# Mutating a minibinder against SecB from Rhodospirillum rubrum

The target is the protein-export protein SecB from Rhodospirillum rubrum: MSDETATPGADQAPLIINGQYIKDLSFEVPNAPRIFAELDGQPEVPINVDVTATPVGERFFEVSLKFRIEGRIKGKVAFIAELDYCAVATVNLPDEHIHPVLLIEVPRLMFPFARNILADLTRDGGFLPLMIQPLDFAAMYRNRVQAAQSQAAAENAAAN

The starting binder is a 64-residue miniprotein: RPVFFKSEERAKRSKRRVEAALAEARAKEPKSPREREEKEEYIEIYEANILLVQAEIDELKRRQ

Predicted complex (target, then binder):
Amino acid sequence: MSDETATPGADQAPLIINGQYIKDLSFEVPNAPRIFAELDGQPEVPINVDVTATPVGERFFEVSLKFRIEGRIKGKVAFIAELDYCAVATVNLPDEHIHPVLLIEVPRLMFPFARNILADLTRDGGFLPLMIQPLDFAAMYRNRVQAAQSQAAAENAAAN
Amino acid sequence: RPVFFKSEERAKRSKRRVEAALAEARAKEPKSPREREEKEEYIEIYEANILLVQAEIDELKRRQ
């Protein structure tokens, strides 16, 4: 059936990134200046990443790519960085594509820009630039579903 | 938790279409190791999508 391939809304691209922006950003070097004497140590940099999306119109969504990064050197906090990097996306695709487009494809497109912001931020903070490795957003999406299923099962058991 | 579909009916329609895509993906014979890997990835994404859409259907029922 050819009807399922029709693009609603005429000849527009199936996915448009209308804009990207920093919605929230914080950066702290709580042990400055003394921490800069410790830069010969090997850094540990645990990184937490989360992706969410919010409808802002019929075909318009705000996608949020959130990072929380805590750099440590010799057991001391070197820096704390938090970034909420957002894009507004127009999705001219059938409804069945909405979840994977918003939670996998759009974050893939946003990631290089967020990565550069964080690299510049850590460099400006007096450290070597943090170059985050590519993320597997499809894996994050799948893991998210598994976590939600486990939480729902736990809540149902507790209610009994 | 945000809801992406305007109605339960639209969410159910989306779920049916993803179920059809999943069945087609499972039936396709891969011709290479790269195609086999792609097939497995699509299947996992479709399965996750179905579960998330079902959770959204349940949420839309609760809100009515």

The site on SecB has three parts. One is a pair of strands and their connecting loop, from Ala53 to Phe61. Another is a helical stretch that runs from the acidic Asp95 and Glu96 through Ile98, His99 and Pro100 to Leu102 and Leu103. The last is a helix carrying Tyr141, Arg142, Val145, Ala148 and Gln149. The binder has an N-terminal loop and two helices.

Nobody has measured binding here, so every structure and outcome below is a computed prediction. Each design adds mutations to the reference, meaning the best design so far, and is compared with it. The first reference is the starting binder, which the model cannot place on SecB with confidence.

## Design 1: R17K, V18Y

Two neighbors in the binder's first helix change: Arg17 becomes another basic residue, and Val18 becomes a large aromatic. Neither has known contacts, since the reference has no reliable placement. Predicted binding is reduced. The variant's placement is uncertain too, so no contact explains the drop, and the pair is discarded.

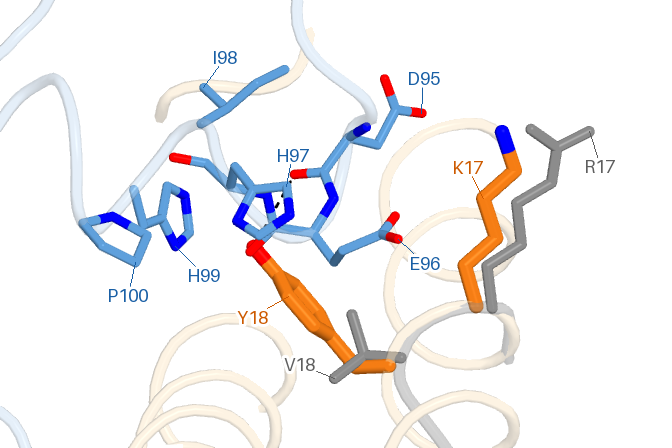
V18Y and R17K near SecB Asp95 to Pro100, with old side chains in gray (superimposed on the new pose), new ones in orange and target residues in blue. Dashes in these pictures mark polar contacts in a single prediction; the discussion ignores those that don't recur across predictions.

## Design 2: I45D, N49R, L52W

In the binder's second helix, Ile45 and Asn49 become charged and Leu52 grows into tryptophan. Their original partners are unknown. The combination is expected to reduce affinity and is not kept. No dependable pose emerges, and the loss cannot be assigned to any one mutation.

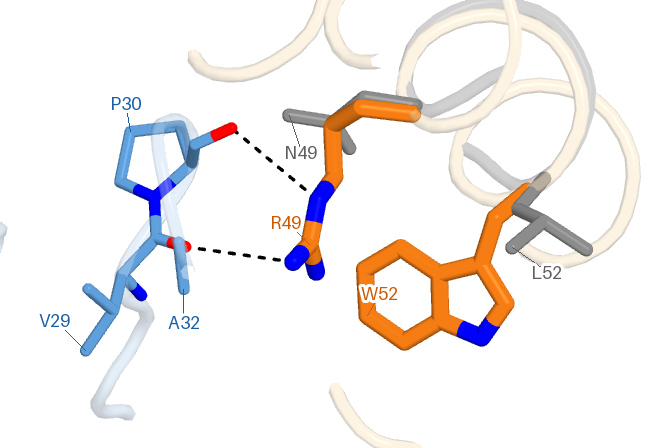
L52W and N49R near SecB Val29, Pro30 and Ala32, with the old binder superimposed on the new pose.

## Design 3: V3S

Val3, in the binder's N-terminal loop and without an established partner, becomes a small polar serine. Predicted binding is reduced, so valine stays. With both versions poorly placed, there is no structural explanation to offer.

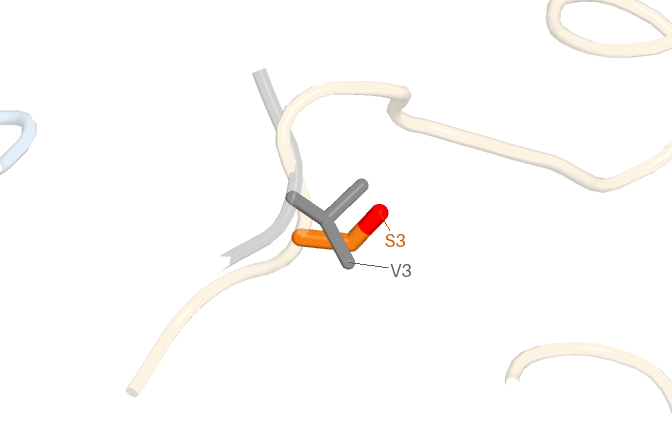
V3S, with no target residue near enough to be drawn.

## Design 4: V53A

Binder Val53 in the second helix, whose contacts are also undefined, is trimmed to alanine. This is expected to reduce affinity, and the reference stands. Alanine generally suits a helix but offers less nonpolar surface. That could matter here, though the pose is too uncertain to tell.

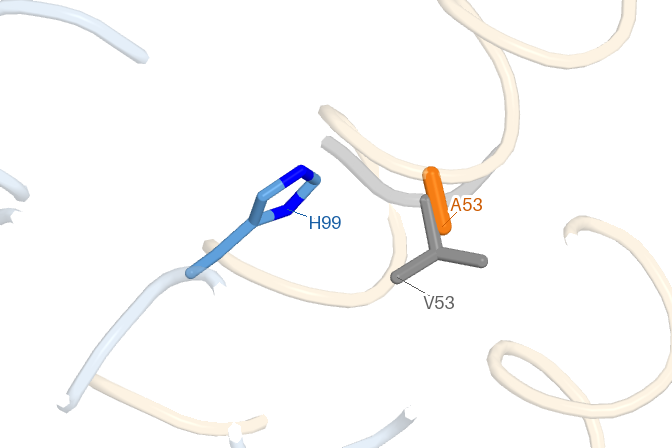
V53A beside SecB His99.

## Design 5: A48I

Ala48, another second-helix residue with no assigned contacts, becomes a larger, branched isoleucine. Predicted binding is reduced and the mutation is dropped. The extra hydrophobic bulk does not settle the binder into a trustworthy position.

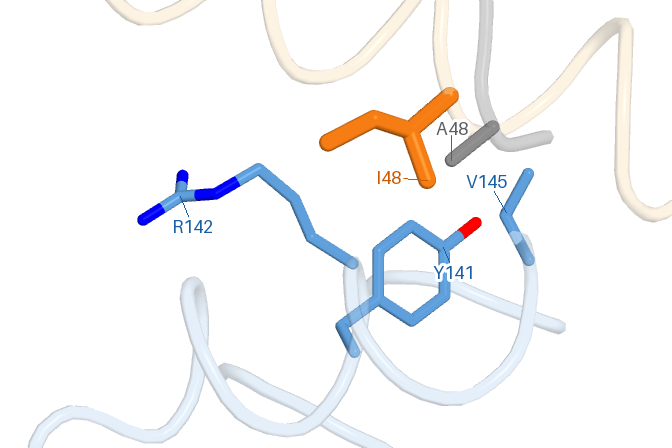
A48I with SecB Tyr141, Arg142 and Val145.

## Design 6: F5R, V18I, E44D

The binder's loop trades aromatic Phe5 for arginine, Val18 gains a carbon in the first helix, and Glu44 loses one in the second. None has a known partner. Together they are expected to reduce affinity, so all are set aside. The docking remains ambiguous and gives no clue to the cause.

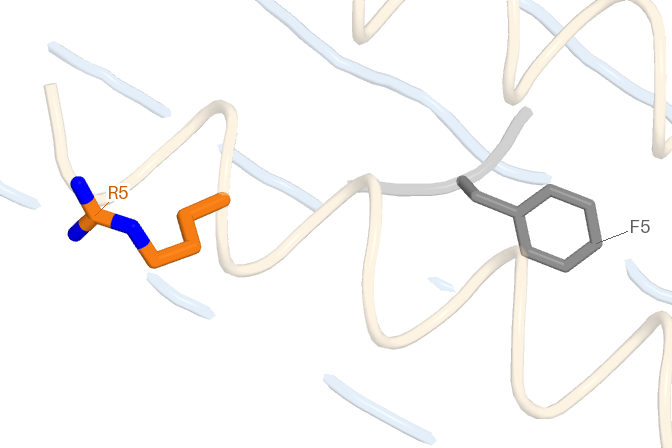
F5R, with the old binder superimposed on the new pose and no target residue in drawing range.

## Design 7: I45T

Binder Ile45, without defined contacts in the second helix, becomes threonine, which keeps the branching but adds a hydroxyl. Predicted binding is essentially unchanged, and the reference keeps isoleucine. A tie between two uncertain complexes says little about what this position prefers.

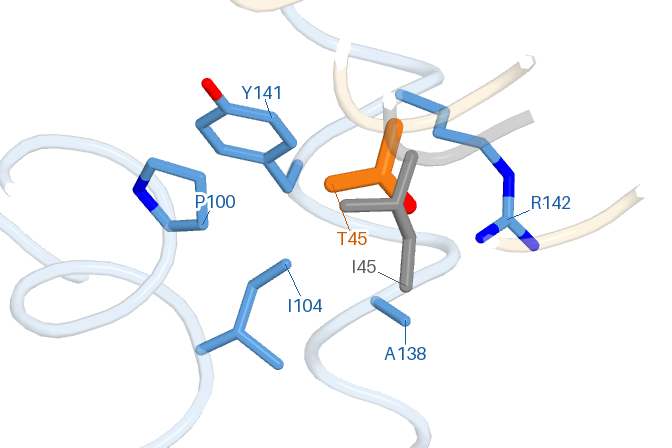
I45T among SecB Pro100, Ile104, Ala138, Tyr141 and Arg142.

## Design 8: V3A, A48S, L52R

Val3 shrinks in the binder's loop, while in the second helix Ala48 gains a hydroxyl and Leu52 becomes positively charged. What they originally touch is unresolved. Predicted binding is reduced, and the set is rejected. All three mutations lower hydrophobicity, but without a credible pose that cannot be tied to the result.

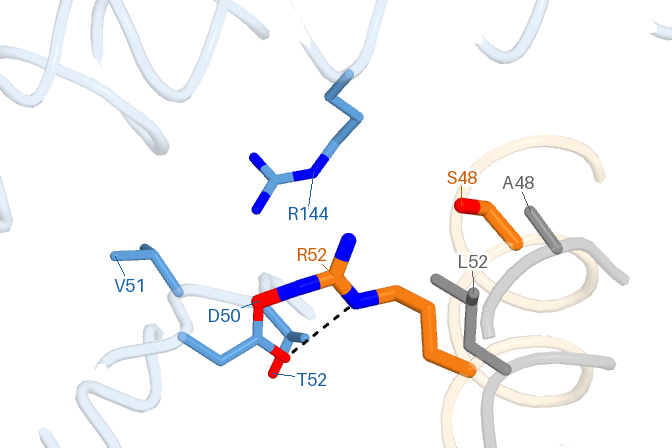
L52R and A48S near SecB Asp50, Val51, Thr52 and Arg144, with the old binder superimposed on the new pose.

## Design 9: V3N, F4H

Binder Val3 and Phe4, adjacent hydrophobic loop residues with no established contacts, both become more polar. The pair is expected to reduce affinity and is not carried forward. Histidine does preserve a ring at position 4, but the model cannot say reliably where it goes.

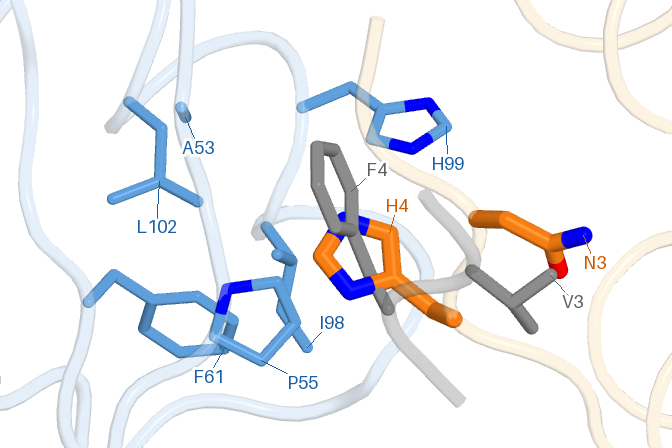
F4H and V3N with SecB Ala53, Pro55, Phe61, Ile98, His99 and Leu102.

## Design 10: P2M, S14R, E56K

Loop residue Pro2 becomes methionine, and Ser14 and Glu56, one in each binder helix, become basic. Their partners in the reference are unknown. Predicted binding is reduced, leaving the starting binder as the reference. The added positive charge brings no well-defined interface, and the cause of the loss is unclear.

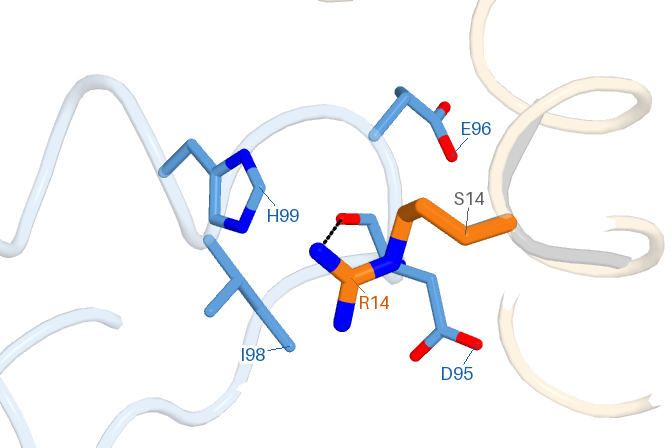
S14R near SecB Asp95, Glu96, Ile98 and His99, with the old binder superimposed on the new pose.

## Design 11: E44Q, N49T, V53I

Along the binder's second helix, Glu44 loses its charge, Asn49 becomes threonine and Val53 lengthens to isoleucine. None has assigned contacts beforehand. Predicted binding is greatly improved, and this design becomes the reference.

The binder now has a confident pose. Its Gln44 lies against SecB Arg142 and hydrogen-bonds to it, Thr49 hydrogen-bonds to SecB Tyr141, and Ile53 just grazes SecB His99. A plausible reading is that the two hydrogen bonds fix the helix against the target's Tyr141 helix. It is worth noticing that a neutral amide can partner an arginine without forming a salt bridge. Because the three mutations arrive together, none can claim the gain alone.

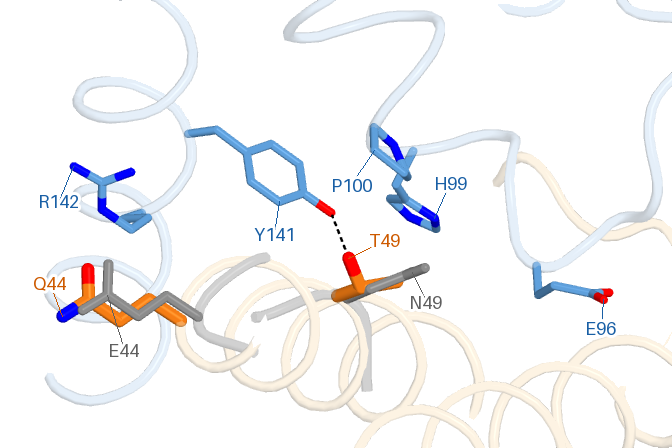
N49T and E44Q with SecB Glu96, His99, Pro100, Tyr141 and Arg142.

## Design 12: S14A

Binder Ser14, in the first helix, rests against SecB Asp95 and Glu96, and the mutation removes its hydroxyl. This is expected to enhance affinity, so Ala14 joins the reference.

Alanine touches the same two residues, while elsewhere binder Glu56 stops packing against SecB His99. No new contact accounts for the gain. Alanine favors helices more than serine does, so it may steady this segment while still fitting a close approach to the target.

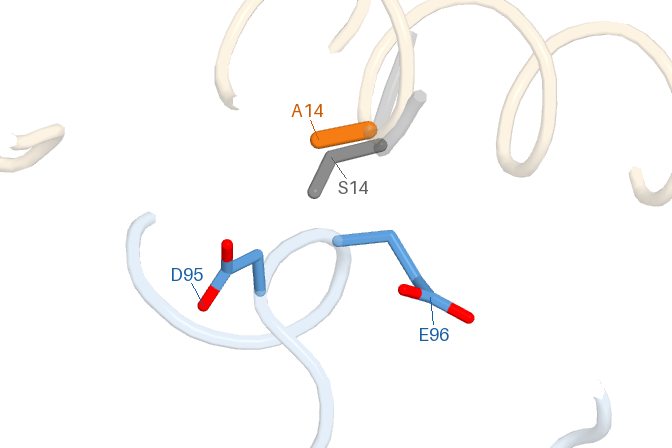
S14A against SecB Asp95 and Glu96.

## Design 13: A14N, T49Q, L52F

Binder Ala14 sits against SecB Asp95 and Glu96, Thr49 hydrogen-bonds to Tyr141, and Leu52 nestles among the target's His99, Tyr141, Arg144 and Val145. All three are replaced with larger residues. Predicted binding is sharply reduced, and the design is discarded.

The model can no longer place the binder with confidence. Crowding is a reasonable guess, since all three positions already touch the target, and glutamine would also move the polar group at position 49 farther from the backbone. Any one mutation, or the combination, could be responsible.

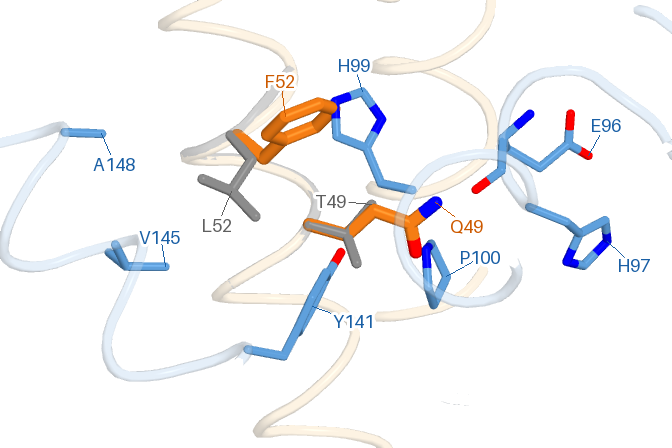
L52F and T49Q near SecB His99, Pro100, Tyr141 and Val145, with the variant superimposed on the earlier design's pose.

## Design 14: P2M, R17H, A55E

In the binder's loop, Pro2 only brushes SecB Ala53 and Pro55. Arg17 in the first helix lies against the target's Glu96, and Ala55 in the second makes marginal contact with Ala148. With the three mutations, predicted binding is about the same, so the reference stays.

Met2 reaches SecB Thr52 and Leu103, His17 keeps the Glu96 contact and adds a hydrogen bond, and Glu55 remains at the fringe. Meanwhile binder Ile45 loses its packing on SecB Ile104, as does binder Ala48 on Arg142. The gains and losses may simply cancel.

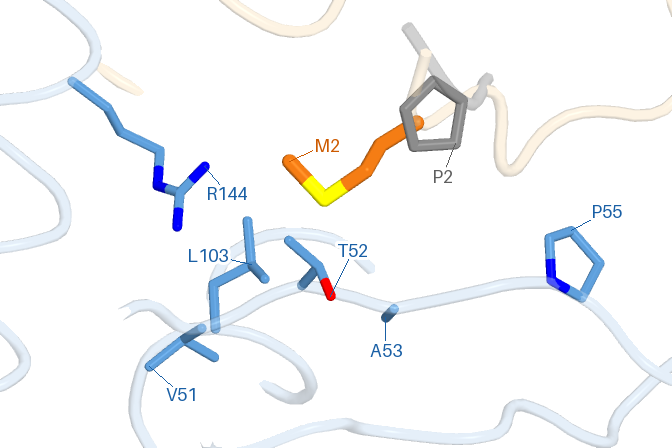
P2M with SecB Val51, Thr52, Ala53, Pro55, Leu103 and Arg144.

## Design 15: L51F

Leu51 in the binder's second helix packs against SecB Val145, and here it becomes aromatic. Predicted binding is effectively unchanged, and the mutation is not adopted.

The ring covers both Val145 and Ala148. Binder Ile45 shifts from SecB Ile104 to Arg142, binder Ala48 loses Arg142, and binder Glu56 regains His99. There seems to be room for phenylalanine, but the contacts rearrange without a net benefit.

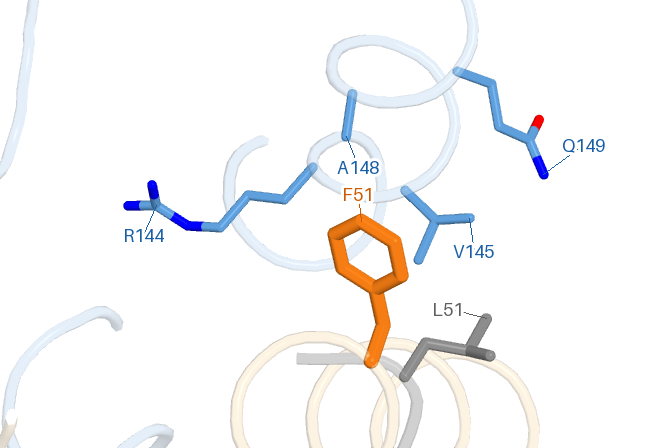
L51F beside SecB Arg144, Val145, Ala148 and Gln149.

## Design 16: R10Y

Arg10 in the binder's first helix forms a salt bridge with SecB Asp95. Replacing it with tyrosine is expected to reduce affinity, so arginine stays.

Tyr10 makes only glancing contact with Asp95. As this is a single mutation, the inference is fairly direct: the aspartate is better served by a long, positively charged side chain than by a neutral ring.

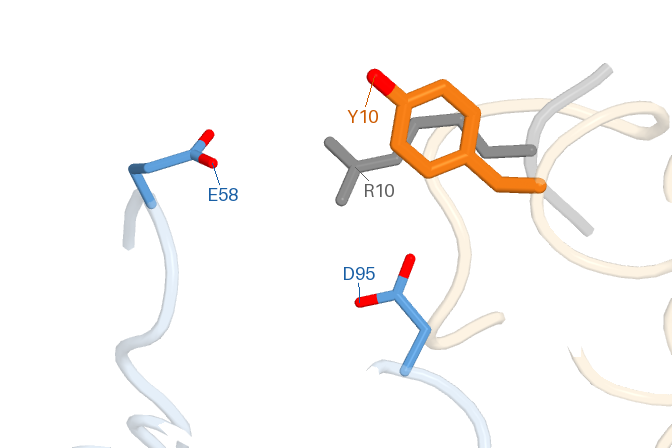
R10Y with SecB Glu58 and Asp95.

## Design 17: F4N, L51R, R62Y

Binder Phe4 reaches from the loop into a largely hydrophobic patch of SecB made of Ala53, Pro55, Phe61, Ile98, His99 and Leu102. In the second helix, Leu51 lies on the target's Val145 and Arg62 is barely within reach of Glu155. The three mutations are expected to reduce affinity substantially and are rejected.

Asn4 retains only faint contact with Pro55 and Phe61. Arg51 still packs on Val145 and reaches Gln149, Tyr62 has no lasting partner, and binder Ile45 loses SecB Ile104. Emptying the Phe4 patch is the likeliest cause, since a small amide cannot replace a ring's nonpolar surface, but F4N is not tested alone.

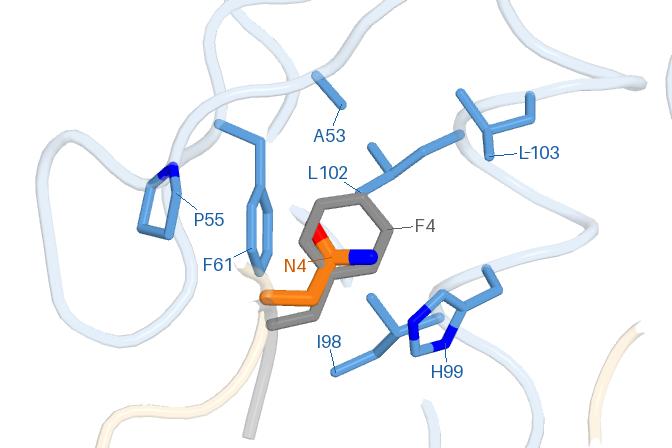
F4N with SecB Ala53, Pro55, Phe61, Ile98, His99, Leu102 and Leu103.

## Design 18: V3S, L51F

Binder Val3 lightly touches SecB Pro55 from the loop, and Leu51 packs on Val145 from the second helix. With serine and phenylalanine in their places, predicted binding is improved, and this becomes the reference.

Ser3 still only skims Pro55, but its neighbor Pro2 now packs against SecB Pro55, Val56 and Gly57. Phe51 spreads across Val145, Ala148 and Gln149. Some packing is lost: binder Phe4 on Ile98, Ile45 on Ile104 and Ala48 on Arg142.

L51F alone makes no real difference to the same reference in design 15, so adding V3S is what tips the balance, perhaps by letting the loop settle along the target's strand. Yet V3S reduces predicted binding in the starting binder. Its value evidently depends on context, and it may need Phe51 alongside it.

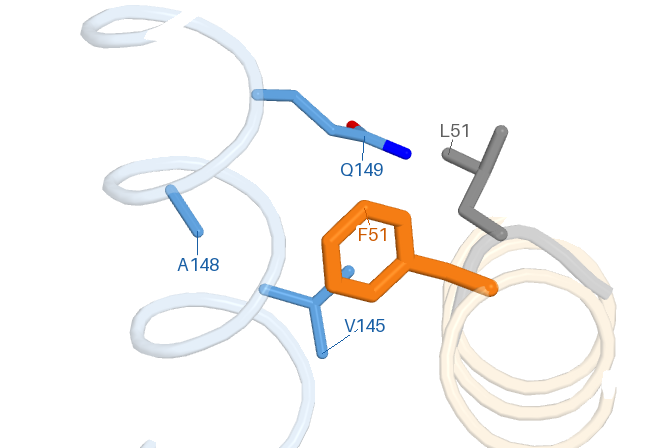
L51F against SecB Val145, Ala148 and Gln149.

## The resulting binder

Design 18 is the best overall. It carries V3S, S14A, E44Q, N49T, L51F and V53I, its modelled interface is confident, and its predicted binding is greatly improved over the start.

Its sequence is: RPSFFKSEERAKRAKRRVEAALAEARAKEPKSPREREEKEEYIQIYEATIFLIQAEIDELKRRQ

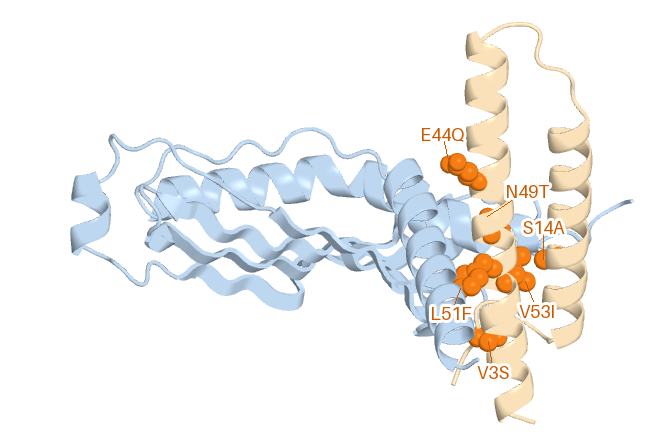
The whole final complex, with SecB in pale blue, the binder in pale orange and the side chains that differ from the start as orange spheres.

## What SecB wants from a binder

In the binder's loop, the predictions favor aromatic side chains. Phe4 covers SecB Ala53, Pro55, Phe61, His99 and Leu102, and Phe5 lies against Asp95, Ile98 and His99. Around them, binder Pro2 follows the target from Pro55 to Gly57 and Lys6 forms a salt bridge with Glu58. Serine suits position 3, at least in the final setting.

In the first helix, they favor positive charge and a small residue facing SecB's acidic pair. Binder Arg10 bridges to Asp95, despite the nearby like charge of the target's Arg59, and Arg17 bridges to Glu96, although a design with His17 fares about as well. Ala14 fits against both acidic residues, and Val18 against Glu96.

In the second helix, they favor neutral hydrogen-bonding groups amid hydrophobic packing. Binder Gln44 bonds to SecB Arg142, which Glu41 and Ile45 also touch, and Thr49 bonds to Tyr141 while resting on Pro100. Binder Ala48 and Leu52 cover the target's Tyr141 and Val145, and Phe51 extends the contact to Ala148 and Gln149.

The predictions argue against trading the charge of Arg10 for a ring. More tentatively, because these mutations come only in groups, they also disfavor polar replacements for Phe4 or Phe5 and larger side chains at binder positions 14, 49 and 52.